Tuning a nanobody against a Hyalangium phosphotransferase

The starting design is a 122-residue nanobody that lies across a mostly helical face of a Hyalangium phosphotransferase, whose sequence here may represent a single domain. All structures and outcomes below are computed, and no affinity has been measured. Numbering runs sequentially along each chain, with no antibody scheme.

Target: EDRIAAVIDWEDAAVGDPLSDLACSRVELMCAYGEAAMEAFTAHYLRARGQAVDSEELALWELLVSSAALALMDRWGLEPRLEAARRSKTRVFLDRAAATLSRRDGR

Starting nanobody: EVQLQASGGGFVQPGGSLRLSCAASGSTSSLDVVGWFRQAPGKEREFVSAIISVVGTLSYYADSVKGRFTISRDNSKNTVYLQMNSLRAEDTATYYCAPAWALLLKRAPEYWGQGTQVTVSS

Structure prediction before any mutation:
């Protein structure tokens, strides 16, 4: 059930901005199952899509959604230890996305 | 639940300046992440700038506006600003601000309210 709940957002990728949906799924999978599962999902998604993605545009959306998650996570009703763990993983994800964007800008 | 109101649009000549405002009533945590997007008629909504204050303050800009636009936050007024300088005809669009919940829960841009019109023309 938890694996199914984490995959539900995959269906939304076809309706709105597809990179925002991919970014949200990557953060959720990273938090729930770890990096290997998140990267396996990403590889599957890209094969099904049939097109490459702009890695800088994806990093931008990942930054936005991970930051939004941190801003709102206190409203999700998580147990304090679970919230702390999820915040830590989300922050690593945010920092990686920010680093990608900073290398592009040379700042 | 928190609604953001974008305002400050108007008519301006090329090379001119405008300052847009994105104001919230209520919780200031809704301003911890704010993104500006714009949409010209017949085009898809595009990213303009974002300010992120969840861990320190970071600002990001689309390449098309770097060096011309500046995003800032004034906590005492519960408002995020977008200072737009050296405006060009290509900046003509409806500008929308999106809070954290809109970025997560309603990722499609049509849920981001009415926006404020910026028209850059001679």
């Amino acid at each position: 059930e938890d694996r199914i709940a984490a995959v539900i957002d995959w269906e939304d990728a076809a309706v709105g901005d597809p990179l925002s949906d991919l970014a949200c799924s990557r953060v959720e999978l990273m938090c729930a199952y770890g990096e290997a599962a998140m990267e396996a999902f990403t590889a599957h998604y890209l094969r099904a899509r049939g097109q490459a993605v702009d890695s800088e545009e994806l990093a931008l959306w990942e930054l936005l959604v991970s930051s939004a998650a941190l801003a709102l996570m206190d409203r999700w009703g998580l147990e304090p230890r679970l919230e702390a763990a999820r915040r830590s993983k989300t922050r690593v994800f945010l920092d990686r996305a920010a680093a990608t964007l900073s290398r592009r800008d040379g700042r | 639940e928190v609604q953001l109101q974008a305002s400050g649009g108007g008519f301006v000549q090329p090379g001119g300046s405008l300052r847009l405002s994105c104001a919230a009533s209520g919780s200031t945590s809704s301003l911890d992440v704010v993104g500006w997007f714009r949409q010209a008629p017949g085009k898809e909504r595009e990213f303009v700038s974002a300010i992120i204050s969840v861990v320190g303050t970071l600002s990001y800009y689309a390449d098309s506006v770097k060096g011309r636009f500046t995003i800032s936050r004034d906590n005492s007024k519960n408002t995020v600003y977008l200072q737009m300088n050296s405006l060009r005809a290509e900046d003509t669009a409806t500008y929308y601000c999106a809070p954290a919940w809109a970025l997560l829960l309603k990722r499609a841009p049509e849920y981001w309210g009415q926006g404020t019109q910026v028209t850059v023309s001679s």

Much of the interface is hydrophobic. The binder's framework residues F37, F47 and Y60 cover target W61, L60, L64, L63 and L101. V33 in CDR1 and I52 and V54 in CDR2 gather around target S67, while V55 leans on target R91. In CDR3, A100 meets target A68 and L72, and L104 meets V65, A68 and A69. Binder S29 hydrogen-bonds to target R75, and binder D63, K66 and R107 form salt bridges with target R104, D105 and D21, respectively, although K66 also sits near the target's like-charged R104 and R107. Each mutant is made from, and compared with, the best design so far, which I call the parent sequence.

L58F, in CDR2, is predicted to impair binding severely. The leucine has no steady target contact, and with phenylalanine the binder cannot be placed reliably. No lost contact explains this, and the replacement is dropped.

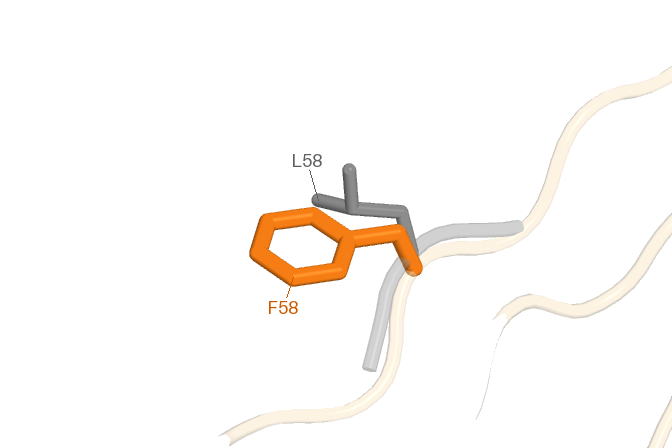
L58F overlaid on the earlier pose, with the old side chain gray and the new one orange; target residues, blue in these close-ups, are too distant to be drawn here. Here and below, any dashes link polar atoms that lie close in one sampled model; the discussion ignores those that don't recur across predictions.

With V54G/A108R, predicted affinity is much lower. V54 rests against target S67 and A71, whereas A108 in CDR3 has no regular partner, and the mutant has no dependable docking position. Glycine removes a nonpolar contact and loosens the backbone, a plausible cause, but the added arginine could also be responsible.

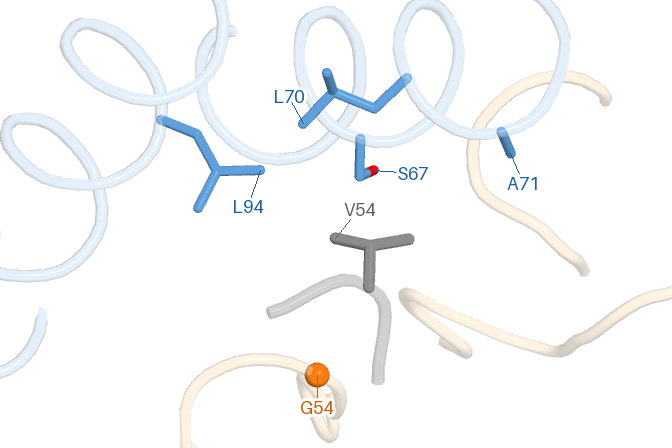
V54G with target S67, L70, A71 and L94.

A50V/K106R outperforms the parent sequence in silico. In CDR2, A50 only grazes target L64, and valine's extra methyl groups make that a proper hydrophobic contact. In CDR3, K106 has no steady partner, while arginine lies against target S20. Either gain could matter, and both replacements are carried forward.

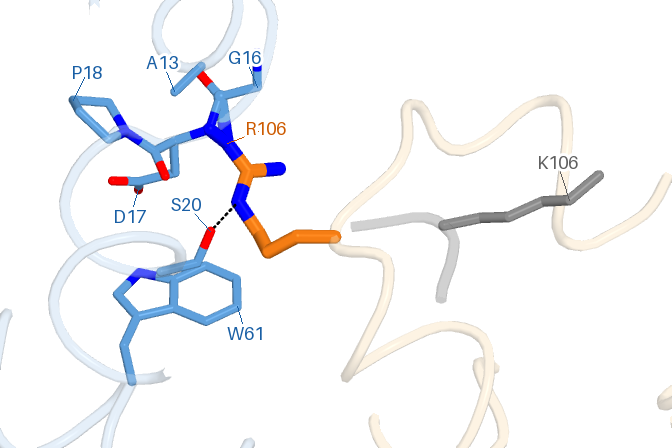
K106R, with the old binder overlaid on the new pose, near target A13, G16, D17, P18, S20 and W61.

L58F on this new background is expected to hurt. The ring reaches target L63, where leucine had no lasting contact, but binder V55 loses its contact with target L94 and binder D63 comes near the like-charged target E56. Those costs may outweigh the added packing, and L58 stays.

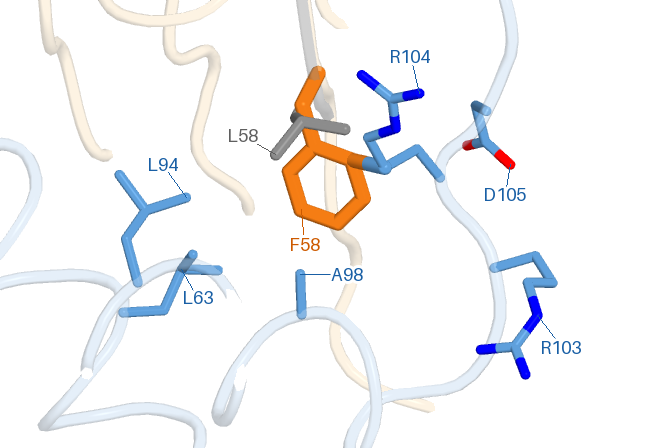
L58F with target L63, L94, A98, R103, R104 and D105.

For A100P/R106T, the modelled interaction gets stronger. Proline keeps alanine's contacts with target A68 and L72 and adds A71, while threonine gives up arginine's contact with S20. Nearby, binder W101 now meets target L72 and binder L103 meets A68. Proline may brace CDR3 against the helix, though its effect cannot be separated from threonine's. Both enter the parent sequence.

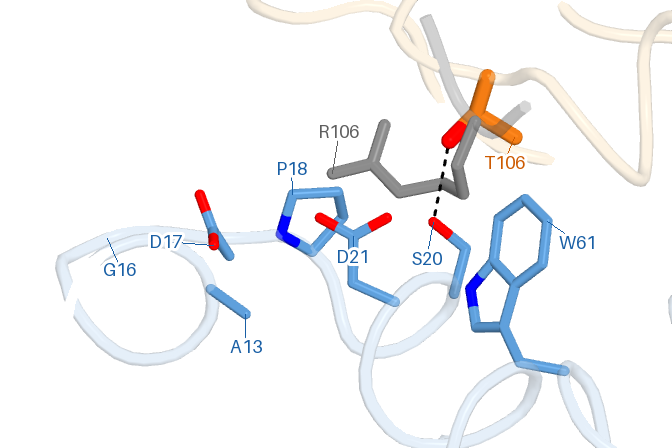
R106T with target A13, G16, D17, P18, S20, D21 and W61.

Made once more, L58F leaves predicted affinity essentially unchanged. Leucine now brushes target A98, whereas phenylalanine sits on L63, and binder R107 picks up contact with target D21. Leucine is retained. The ring's cost evidently depends on the background, and it brings no predicted benefit in any of these three.

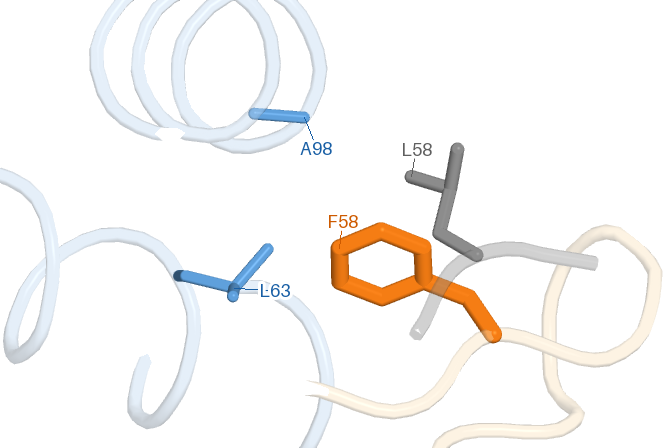
L58F beside target L63 and A98.

L104Q/R107N is expected to hurt badly. L104 covers target V65 and A68, R107 has no steady contact in this parent sequence, and the mutant's placement is uncertain. A polar amide is a poor match for that nonpolar patch, although losing a positive charge near target D21 may contribute too.

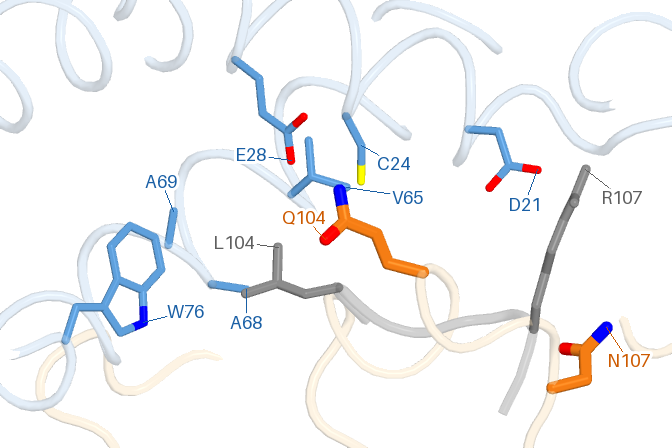
L104Q/R107N overlaid on the earlier pose, with target D21, C24, E28, V65, A68, A69 and W76.

W101Y/L103K falls far short of the parent sequence in silico. These CDR3 residues lie against target L72 and A68, respectively, and no convincing complex emerges once they are replaced. Lysine would be costly to bury against alanine, which makes it a reasonable suspect, but the tyrosine is not tested separately.

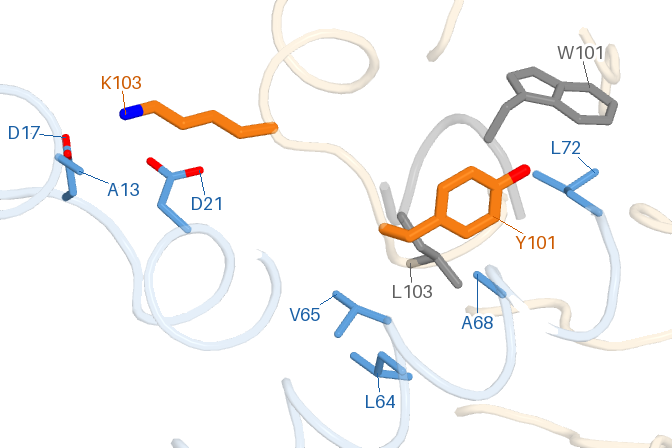
W101Y/L103K superposed on the earlier pose, with target A13, D17, D21, L64, V65, A68 and L72.

After I52P/L104M, the modelled interaction is much weaker. The pair alters both I52's contact with target L63 and S67 and L104's with V65 and A68, leaving no trustworthy binding mode. Proline could distort the strand leading into CDR2, and flexible methionine may fit less snugly than leucine. Either could account for the result.

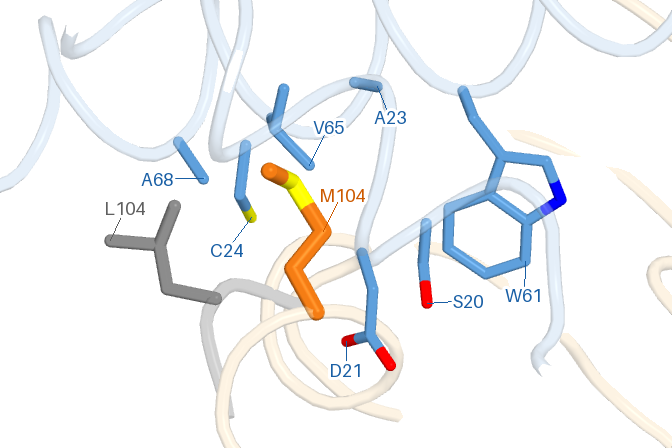
L104M placed on the earlier pose, with target S20, D21, A23, C24, W61, V65 and A68.

V54F/V55T lowers predicted affinity. Phenylalanine retains V54's contacts with target S67, L70 and A71 and extends to L94. However, V55 had been lying against both R91 and L94, and threonine only skims R91. The ring may crowd its neighbour, or threonine's hydroxyl may suit this greasy spot poorly. Both valines stay.

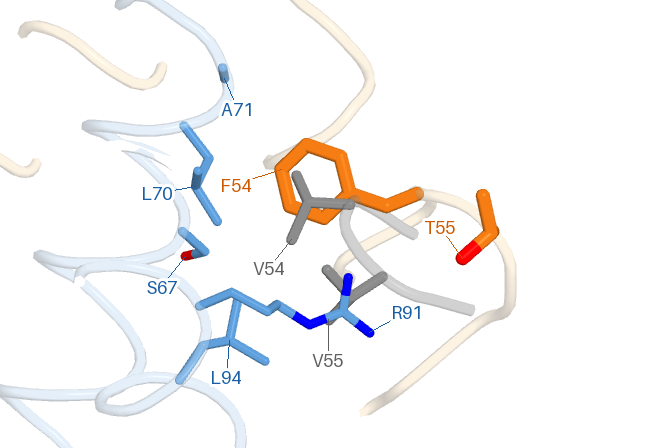
V54F/V55T with target S67, L70, A71, R91 and L94.

L104I alone is predicted to impair binding sharply. Leucine's fit against target V65 and A68 gives way to a complex that cannot be modelled with confidence. The two side chains have the same size and similar hydrophobicity, but isoleucine branches closer to the backbone. This suggests that the position needs leucine's particular shape, which is also consistent with the glutamine and methionine mutants.

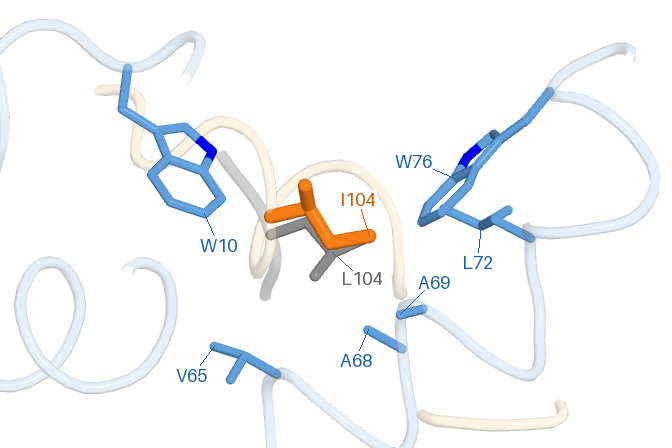
L104I with target W10, V65, A68, A69, L72 and W76.

I52H underperforms by a wide margin in silico. Isoleucine supplies an aliphatic surface for target L63 and S67, and with histidine the binder finds no well-defined position. A flat, polar ring probably fills this space badly. Here, unlike in the proline mutant, the loss can be assigned to position 52.

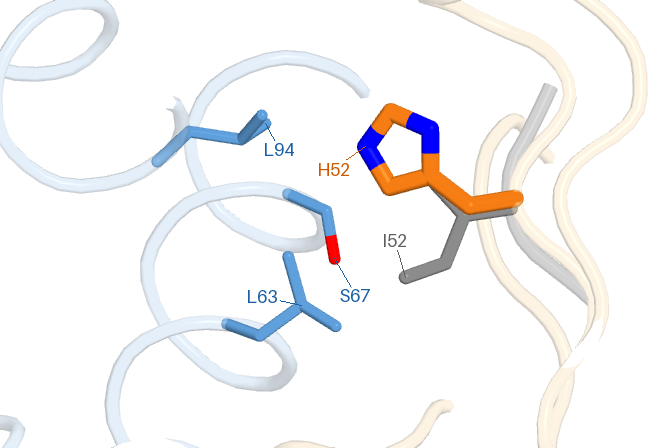
I52H overlaid on the earlier pose, with target L63, S67 and L94.

Predicted affinity drops steeply with V55S/R107N. Serine removes the methyl groups that V55 presents to target R91 and L94, asparagine replaces an arginine with no steady contact, and the docking becomes unreliable. As with threonine, a polar residue at 55 accompanies a predicted loss. But R107N also appeared in an earlier heavy loss, so the cause remains open.

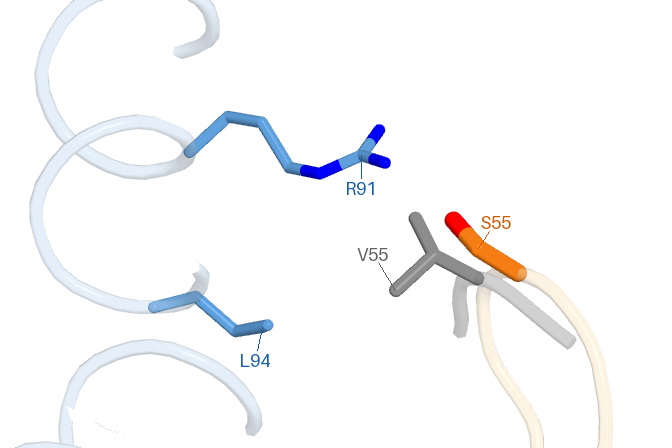
V55S superposed on the earlier pose, with target R91 and L94.

P100L makes the modelled interaction far weaker. Proline nestles against target A68, A71 and L72, while the leucine mutant has no reliable arrangement on the target. Since alanine also fits here, I infer that room is limited and leucine is too bulky, though losing proline's rigidity may add to the cost.

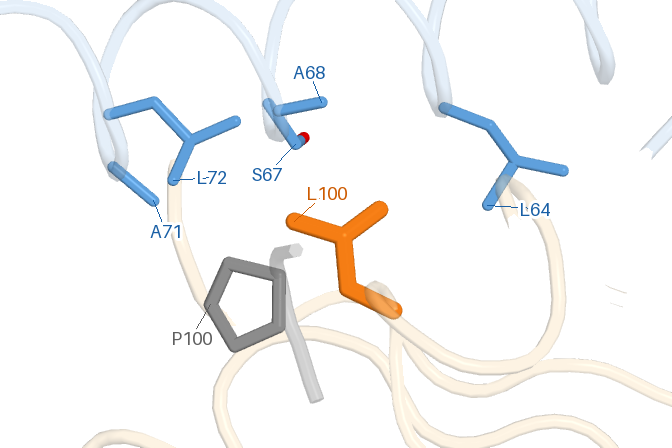
P100L with target L64, S67, A68, A71 and L72.

W101Q is predicted to improve binding. Glutamine maintains tryptophan's contact with target L72, and binder R107 gains a salt bridge with target D12. The large indole is apparently unnecessary, and a slimmer side chain may let CDR3 settle so that the arginine reaches the aspartate. The replacement joins the parent sequence.

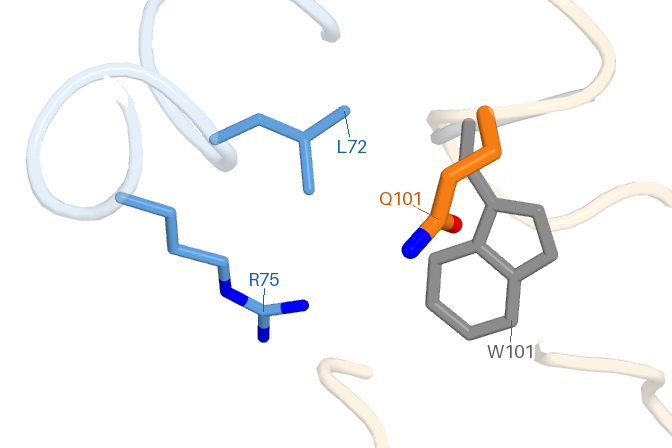
W101Q beside target L72 and R75.

S29T/P100D is expected to hurt greatly. S29 in CDR1 now makes only glancing contact with target R75, whereas P100 sits against A68, A71 and L72. The mutant's orientation is unresolved. Burying a carboxylate on that nonpolar surface seems the likelier problem, although the pair does not isolate it.

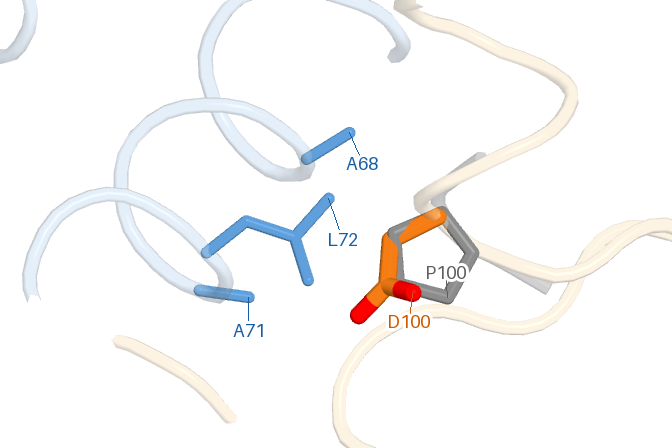
P100D with target A68, A71 and L72.

With S29Y/V50P, the design does far worse in silico. Tyrosine adds bulk where serine just reaches target R75, proline replaces the valine resting on target L64, and no credible placement results. Proline lacks the backbone NH that a β-strand normally uses for hydrogen bonding, so it may disturb the nanobody itself, but the tyrosine cannot be cleared.

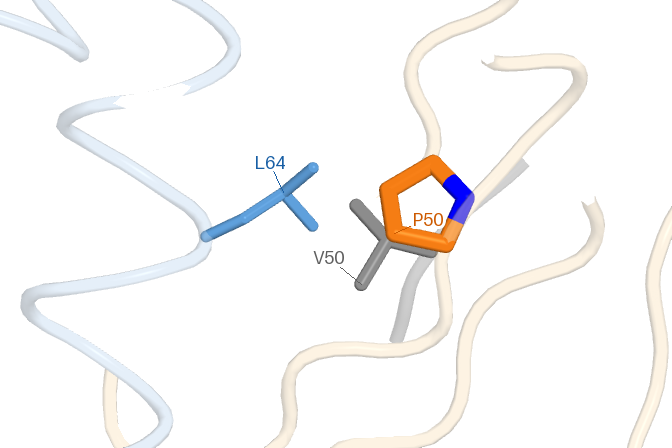
V50P beside target L64.

The best design overall carries A50V/A100P/W101Q/K106T relative to the start. Its predicted binding is much stronger, and its interface is modelled with confidence. In this complex, binder T106 hydrogen-bonds to target S20 and touches W61, while binder R107 forms salt bridges with both D12 and D21.

Final nanobody: EVQLQASGGGFVQPGGSLRLSCAASGSTSSLDVVGWFRQAPGKEREFVSVIISVVGTLSYYADSVKGRFTISRDNSKNTVYLQMNSLRAEDTATYYCAPPQALLLTRAPEYWGQGTQVTVSS

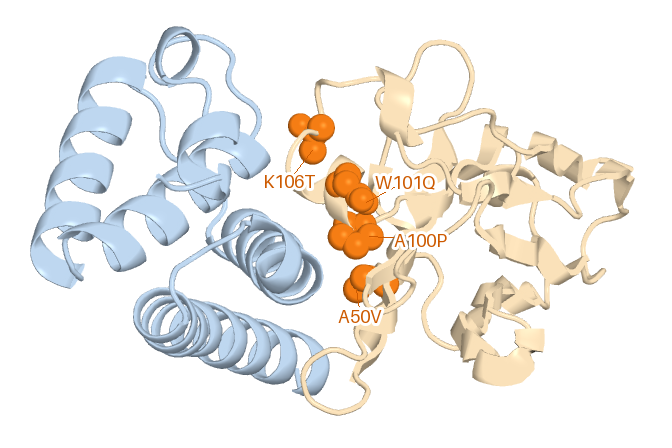
The whole final complex, with the target pale blue, the binder pale orange and the side chains that differ from the start as orange spheres.

For this target, the predictions favor closely fitted nonpolar side chains along the helical stretch from L60 to L72. The binder's F37, F47 and Y60 provide aromatic cover, though none is varied here. CDR2 does best with aliphatic residues: V50 on target L64, I52 on L63 and S67, V54 on S67, L70 and A71, and V55 on R91 and L94. In CDR3, the preference is for a compact residue at 100, with proline in the best design, and for leucines at 103 and 104 over target A68 and V65. The clearest evidence, from single replacements, supports keeping I52, P100 and L104.

Around that core, the predictions favor glutamine over tryptophan at 101, and the best model has threonine at 106 and complementary charges, with binder R107 facing target D12 and D21 and binder D63 and K66 facing target R104 and D105. They argue against extra bulk at 100, altered branching at 104, histidine at 52 and phenylalanine at 58. Less certainly, since these come from paired replacements, they discourage proline at 50 or 52, glycine or phenylalanine at 54, polar residues at 55, charges at 100 or 103, and giving up the arginine at 107.